Scientist: The target is TusD, a subunit of the TusBCD sulfur relay complex from Gammaproteobacteria, and the design is a 72-residue minibinder.

Target sequence: MKFNLLINPIHSWQDSNDHALILVQSMINHGHQINAVFFYGESSQIAAKPDFQISWKKLIQQQTFDLLICRTMIEYHEIKPQLEPEFKIVGMGHLTLAMEQSDRTVELV

Starting binder: MISPRKSPTSTVKIYIDGLSPEELLDQFRVVAEASDEVTLYSDADEEIQEEIRRYAKEEFGLDAIFIRPSDQ

The predicted pose of the binder on its target:
Amino acid sequence: MKFNLLINPIHSWQDSNDHALILVQSMINHGHQINAVFFYGESSQIAAKPDFQISWKKLIQQQTFDLLICRTMIEYHEIKPQLEPEFKIVGMGHLTLAMEQSDRTVELV
Amino acid sequence: MISPRKSPTSTVKIYIDGLSPEELLDQFRVVAEASDEVTLYSDADEEIQEEIRRYAKEEFGLDAIFIRPSDQ
């Protein structure tokens, strides 16, 4: 299957981010494709956290996929991005398109 | 660091209506490596939900929690 992952934390964005890394590794290990990982809500803070971004860079070396951060939350919180080249800031239209291009979208809260 | 950080507050949520049995199995296999529980969005009736819940627990050790999208 081809998956999107939507990271939309309720409690701790760091916990949700760590869980997402394990889940994506499981998807890869079982022969699935990842289309995109979306960093929504509080997980948009990753845009200013290079140490957290490095873990995702290691995963995309195993399989190339998009790392997409919600523009609305970056603008709302006035986050100053420190992005590695693999990350992109996008609008909500990207999520709709990604869902149309994939078999399933999994949410992680 | 004495012990590794666990993810006790994060939950995987998936929509399962329209999945074939093989597709549902594939999703449970993936989730079980990362989680002890899963939230399933489904409008299936209670009898079907109980069958799926039992299957997830017996085959994968997953505690399945159902939410009806129509109740949202």

Where does the binder sit?

Colleague: Against the target helix carrying H19, I22, L23, S26 and H30, and along the strand from R104 to V109. The binder's first strand pairs with that strand, while its first helix lies across the target helix and reaches M1 and F3. All structures and binding effects here come from computed models and their scores, not from measurement.

Scientist: Call the best design so far the template. What do the binder edits S7Q and E23F do together?

Colleague: That variant is far inferior by the score. In the template, loop residue S7 rests against target H19, and E23 in the first helix meets target M1. Both side chains grow, and one loses its charge. The variant cannot be placed reliably, so its contacts are unknown.

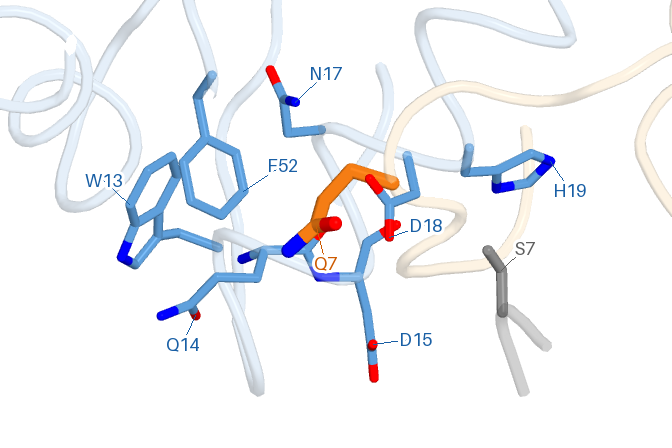
S7Q overlaid on the earlier pose near target D15, D18 and H19, with the old side chain gray, the new one orange and target residues blue. Here and below, any dashes link polar atoms that lie close in one sampled model; the discussion ignores those that don't recur across predictions.

Scientist: What about D26F with R29F?

Colleague: The predicted effect is strongly negative. These helix residues only graze the target, D26 at M1 and H32, R29 at S26 and H30. With phenylalanines, the binding mode becomes uncertain. Perhaps this rim offers no pocket for large rings.

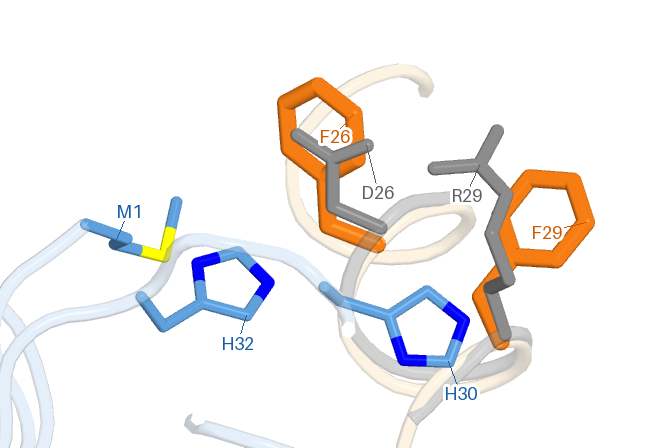
D26F and R29F with target M1, H30 and H32.

Scientist: And A34P?

Colleague: Far inferior by the score, with no dependable placement. A34 ends the first helix, nestling against target I22 and L23 while its backbone hydrogen-bonds to H19. Proline restricts the backbone and lacks an amide hydrogen, which could distort that arrangement.

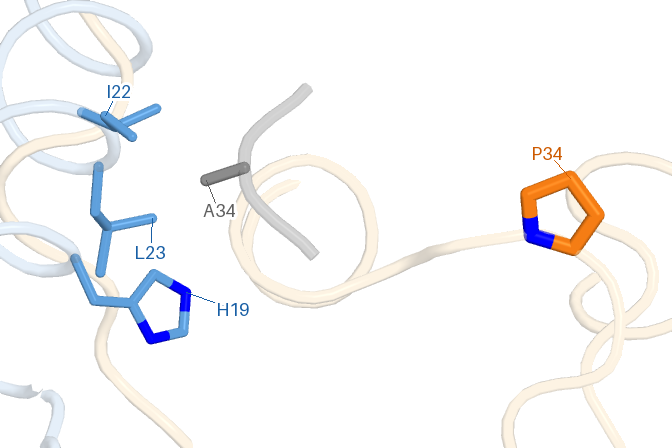
A34P overlaid on the earlier pose beside target H19, I22 and L23.

Scientist: How does R5H with V30H fare?

Colleague: Its predicted effect is heavily negative, and its position on the target is unresolved. Loop residue R5 has no lasting contact, whereas helix residue V30 fits against target S26, M27 and H30. A polar ring may suit that spot poorly, though the pairing obscures the cause.

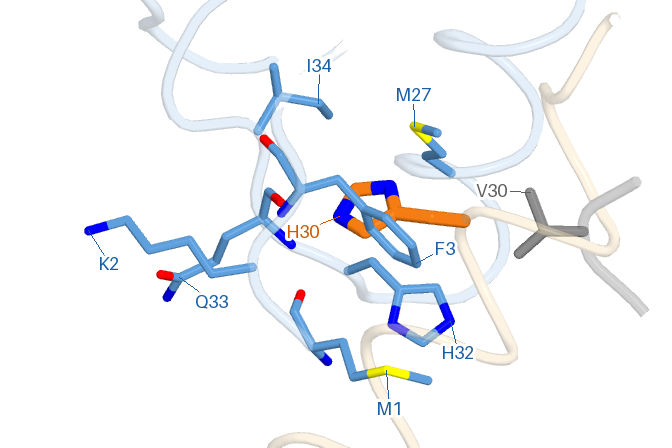
V30H overlaid on the earlier pose near target F3, M27 and H32.

Scientist: What happens with A34E?

Colleague: The score puts it far below the template, and no trustworthy complex emerges. Glutamate probably brings too much length and charge to where alanine's methyl meets the hydrophobic target residues I22 and L23.

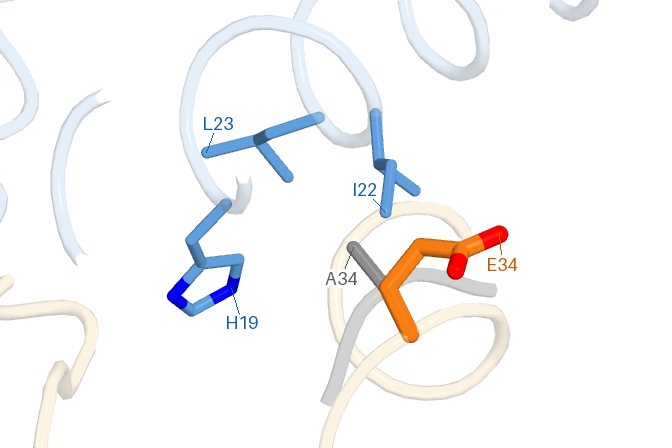
A34E with target H19, I22 and L23.

Scientist: And S10Q with K13R?

Colleague: Much inferior by the score, with the docking uncertain. Loop residue S10 hydrogen-bonds to target H19 and the V109 backbone, and strand residue K13 pairs through its backbone with E107. Arginine can retain such pairing, so the longer glutamine is my suspect, though it isn't tested alone.

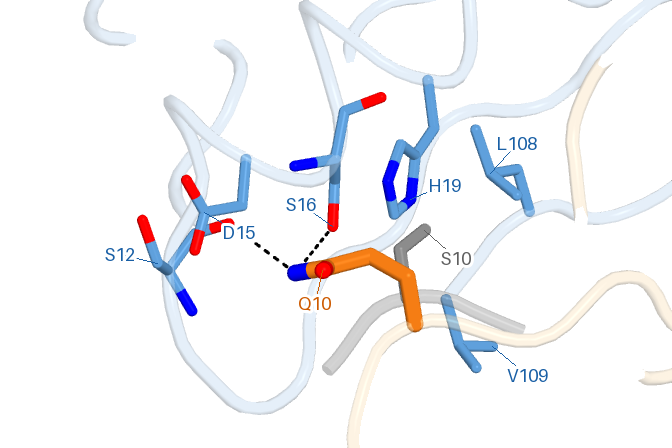
S10Q with target S16, H19 and V109.

Scientist: What does R29K with A34G give?

Colleague: A large negative predicted effect and no reliable structure for the complex. R29K keeps the charge at a marginal contact. A34G removes the methyl facing target I22 and L23 and may loosen the helix, making it the likelier, but unproven, cause.

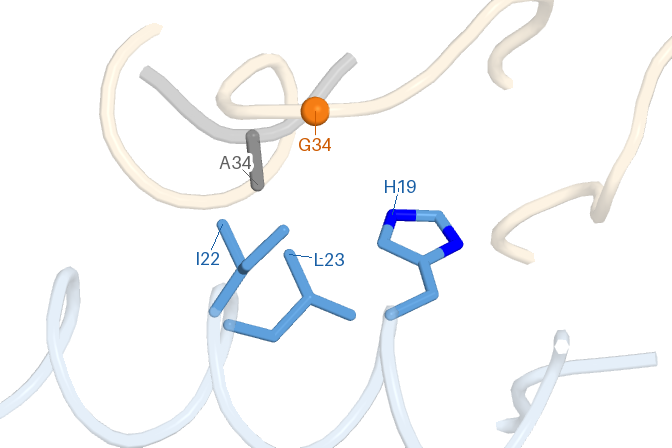
A34G with target H19, I22 and L23.

Scientist: How about K6E?

Colleague: It is far inferior by the score, and the binder's placement becomes doubtful. This reverses a charge in the N-terminal loop, but K6 has no persistent target contact, so the contacts don't explain the result.

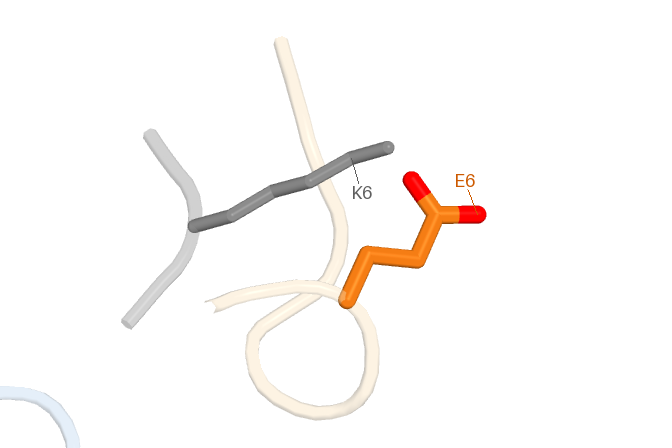
K6E overlaid on the earlier pose, with no target residue close enough to draw.

Scientist: And S7G with S10T?

Colleague: The predicted effect is sharply negative, leaving no credible binding mode. Glycine removes the side chain touching target H19. Threonine keeps the hydroxyl at position 10, but its extra methyl might crowd target S16 and H19. This variant cannot separate the two.

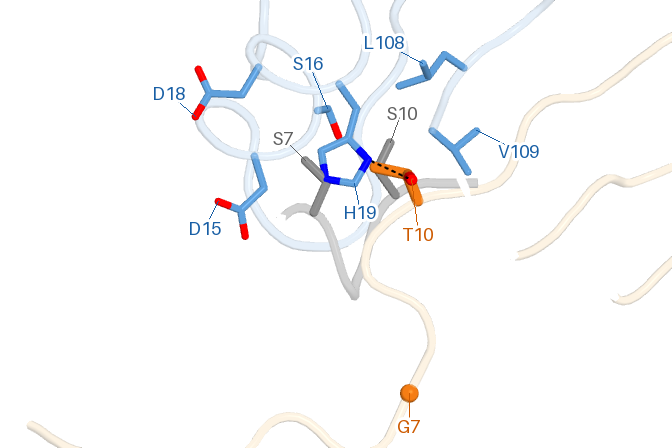
S10T and S7G with target D15, S16, H19 and V109.

Scientist: What comes of E33R?

Colleague: It is inferior by the score. From the first helix, E33 hydrogen-bonds to target S26 and H30. Arginine loses those bonds and only brushes I22, S26 and H30. That polar patch seems to prefer an acceptor such as carboxylate over a long, positive donor.

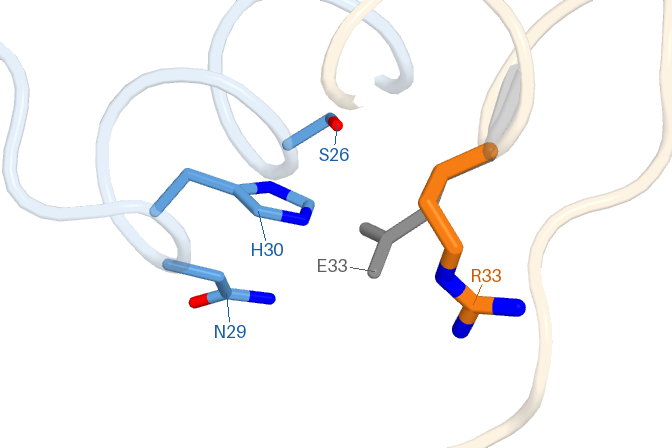
E33R with target S26, N29 and H30.

Scientist: And S10N with V30A?

Colleague: Greatly inferior by the score, with no settled position on the target. Asparagine changes the reach of the group bonding to target H19, while alanine shrinks the surface offered to S26, M27 and H30. Either could matter.

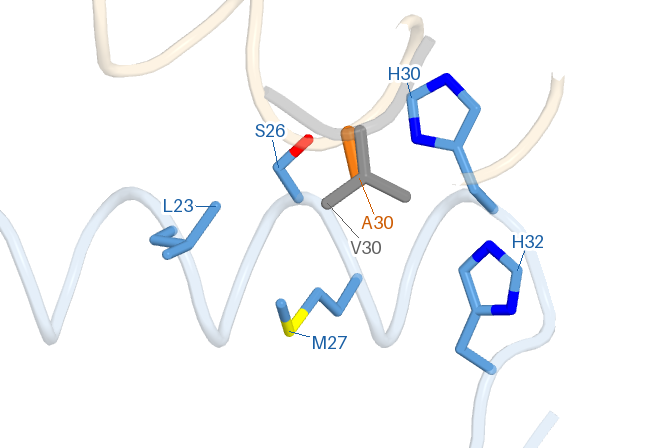
V30A with target L23, S26, M27 and H30.

Scientist: What about Q27L?

Colleague: The predicted effect is strongly positive, and this becomes the template. Both glutamine and leucine at this helix position contact target F3, but leucine's nonpolar side chain plausibly suits the aromatic ring better. Elsewhere, binder I14 gains contact with target R104 and D17 gains a backbone hydrogen bond to it, while binder V12 loses contact with target L23.

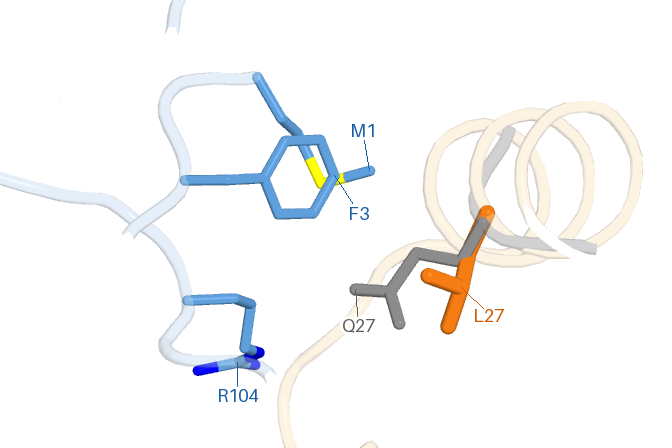
Q27L with target M1, F3 and R104.

Scientist: How does A34R do on that template?

Colleague: It is inferior by the score. Arginine touches target H19 and I22, but loses alanine's L23 contact and backbone bond to H19. Binder V30 picks up L23, yet S7 leaves H19, S10 loses its bond to V109, and L27 leaves F3. The bulk appears to shift the binder.

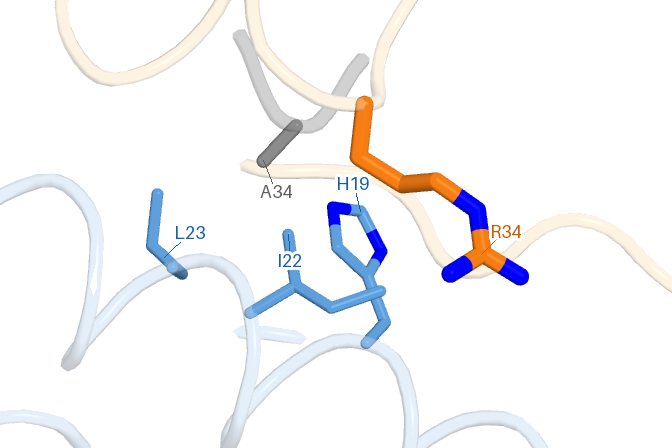
A34R with target H19, I22 and L23.

Scientist: And R5K with K13R?

Colleague: Essentially level by the score, so neither edit is kept. Both preserve a positive charge. Position 5 skims target I22 before and after, and R13 retains lysine's backbone pairing with target E107 and its contact with V109.

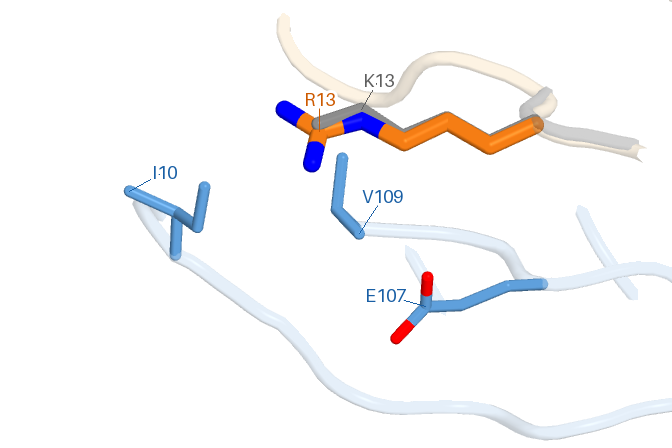
K13R with target I10, E107 and V109.

Scientist: What about S7G with K13R?

Colleague: That variant is superior by the score, and both edits enter the template. G7 gives up serine's contact with target H19, while R13 keeps the same partners as lysine. Binder T9 trades contact with target H11 for a closer fit to D15, and S10 loses its bond to the V109 backbone. Glycine may let the loop resettle, but neither edit is isolated, so credit belongs to the pair.

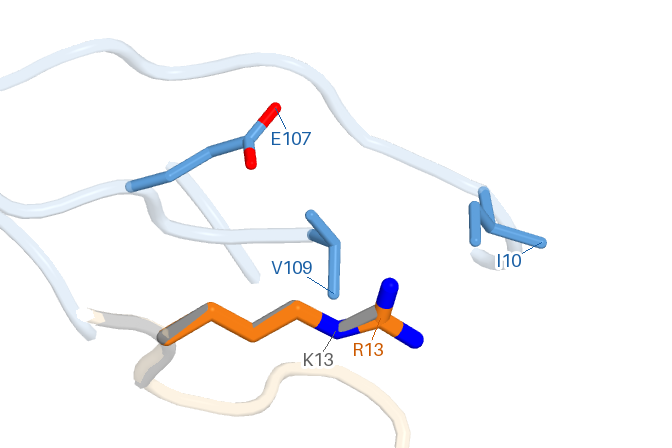
K13R with target I10, E107 and V109.

Scientist: What does S10I do?

Colleague: Its predicted effect is large and negative. S10 now hydrogen-bonds to target S16 and H19. Isoleucine lies against D15, H19 and L108 without those bonds. Binder P8, T11 and R13 gain contacts, but T9 loses target D15 and L27 loses F3. The spot seems to need a small, unbranched hydroxyl side chain, which also fits the paired variants carrying glutamine, threonine or asparagine there.

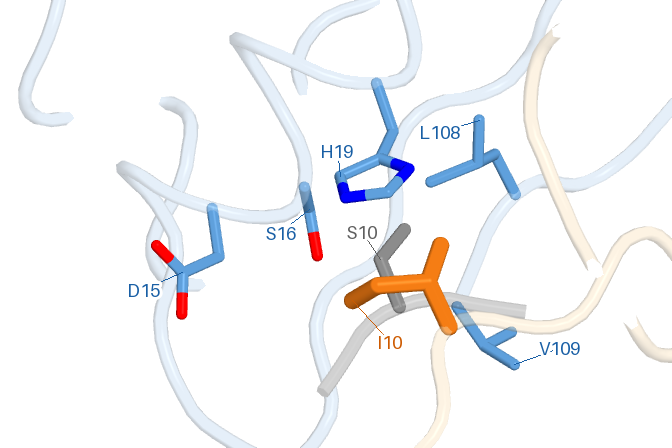
S10I with target D15, S16, H19, L108 and V109.

Scientist: And E37N?

Colleague: The score rates it inferior. The edit removes a negative charge from the binder's second strand, but neither residue holds a target contact, so the interface offers no explanation.

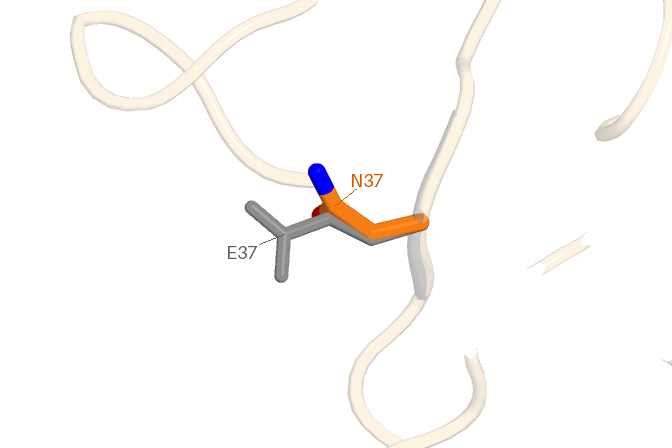
E37N, with no target residue close enough to draw.

Scientist: Which design is best overall?

Colleague: The one carrying S7G, K13R and Q27L. It is far superior to the start by the score, and its predicted interface is confident.

Final binder: MISPRKGPTSTVRIYIDGLSPEELLDLFRVVAEASDEVTLYSDADEEIQEEIRRYAKEEFGLDAIFIRPSDQ

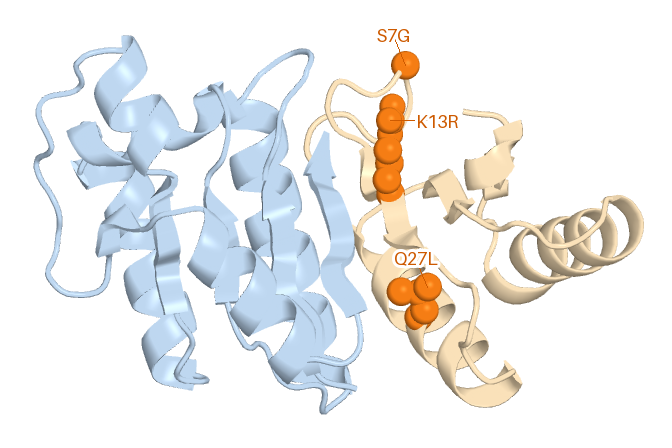
The whole final complex, with the target pale blue, the binder pale orange and the side chains that differ from the start as orange spheres.

Scientist: So what does this target want from a binder?

Colleague: The predictions favor a paired strand beside a closely fitted helix. Binder T11, R13, Y15 and D17 make backbone hydrogen bonds along target V109, E107 and R104, with hydrophobic I14 against R104 and V106. In the preceding loop, they favor serine at 10 for target S16 and H19, next to T9 bonding to D15. Glycine at 7 with arginine at 13 helps as a pair.

On the helix, they favor leucine at 27 against target F3, glutamate at 33 for S26 and H30, and alanine at 34 against I22 and L23. Valine at 30 fits target M27, though its replacements come only in paired edits.

They disfavor bulk at 10, arginine at 33, proline or long charged side chains at 34, and phenylalanines at 26 and 29 together. Even K6 and E37 seem worth keeping, since edits there lower the score despite their lack of steady target contact.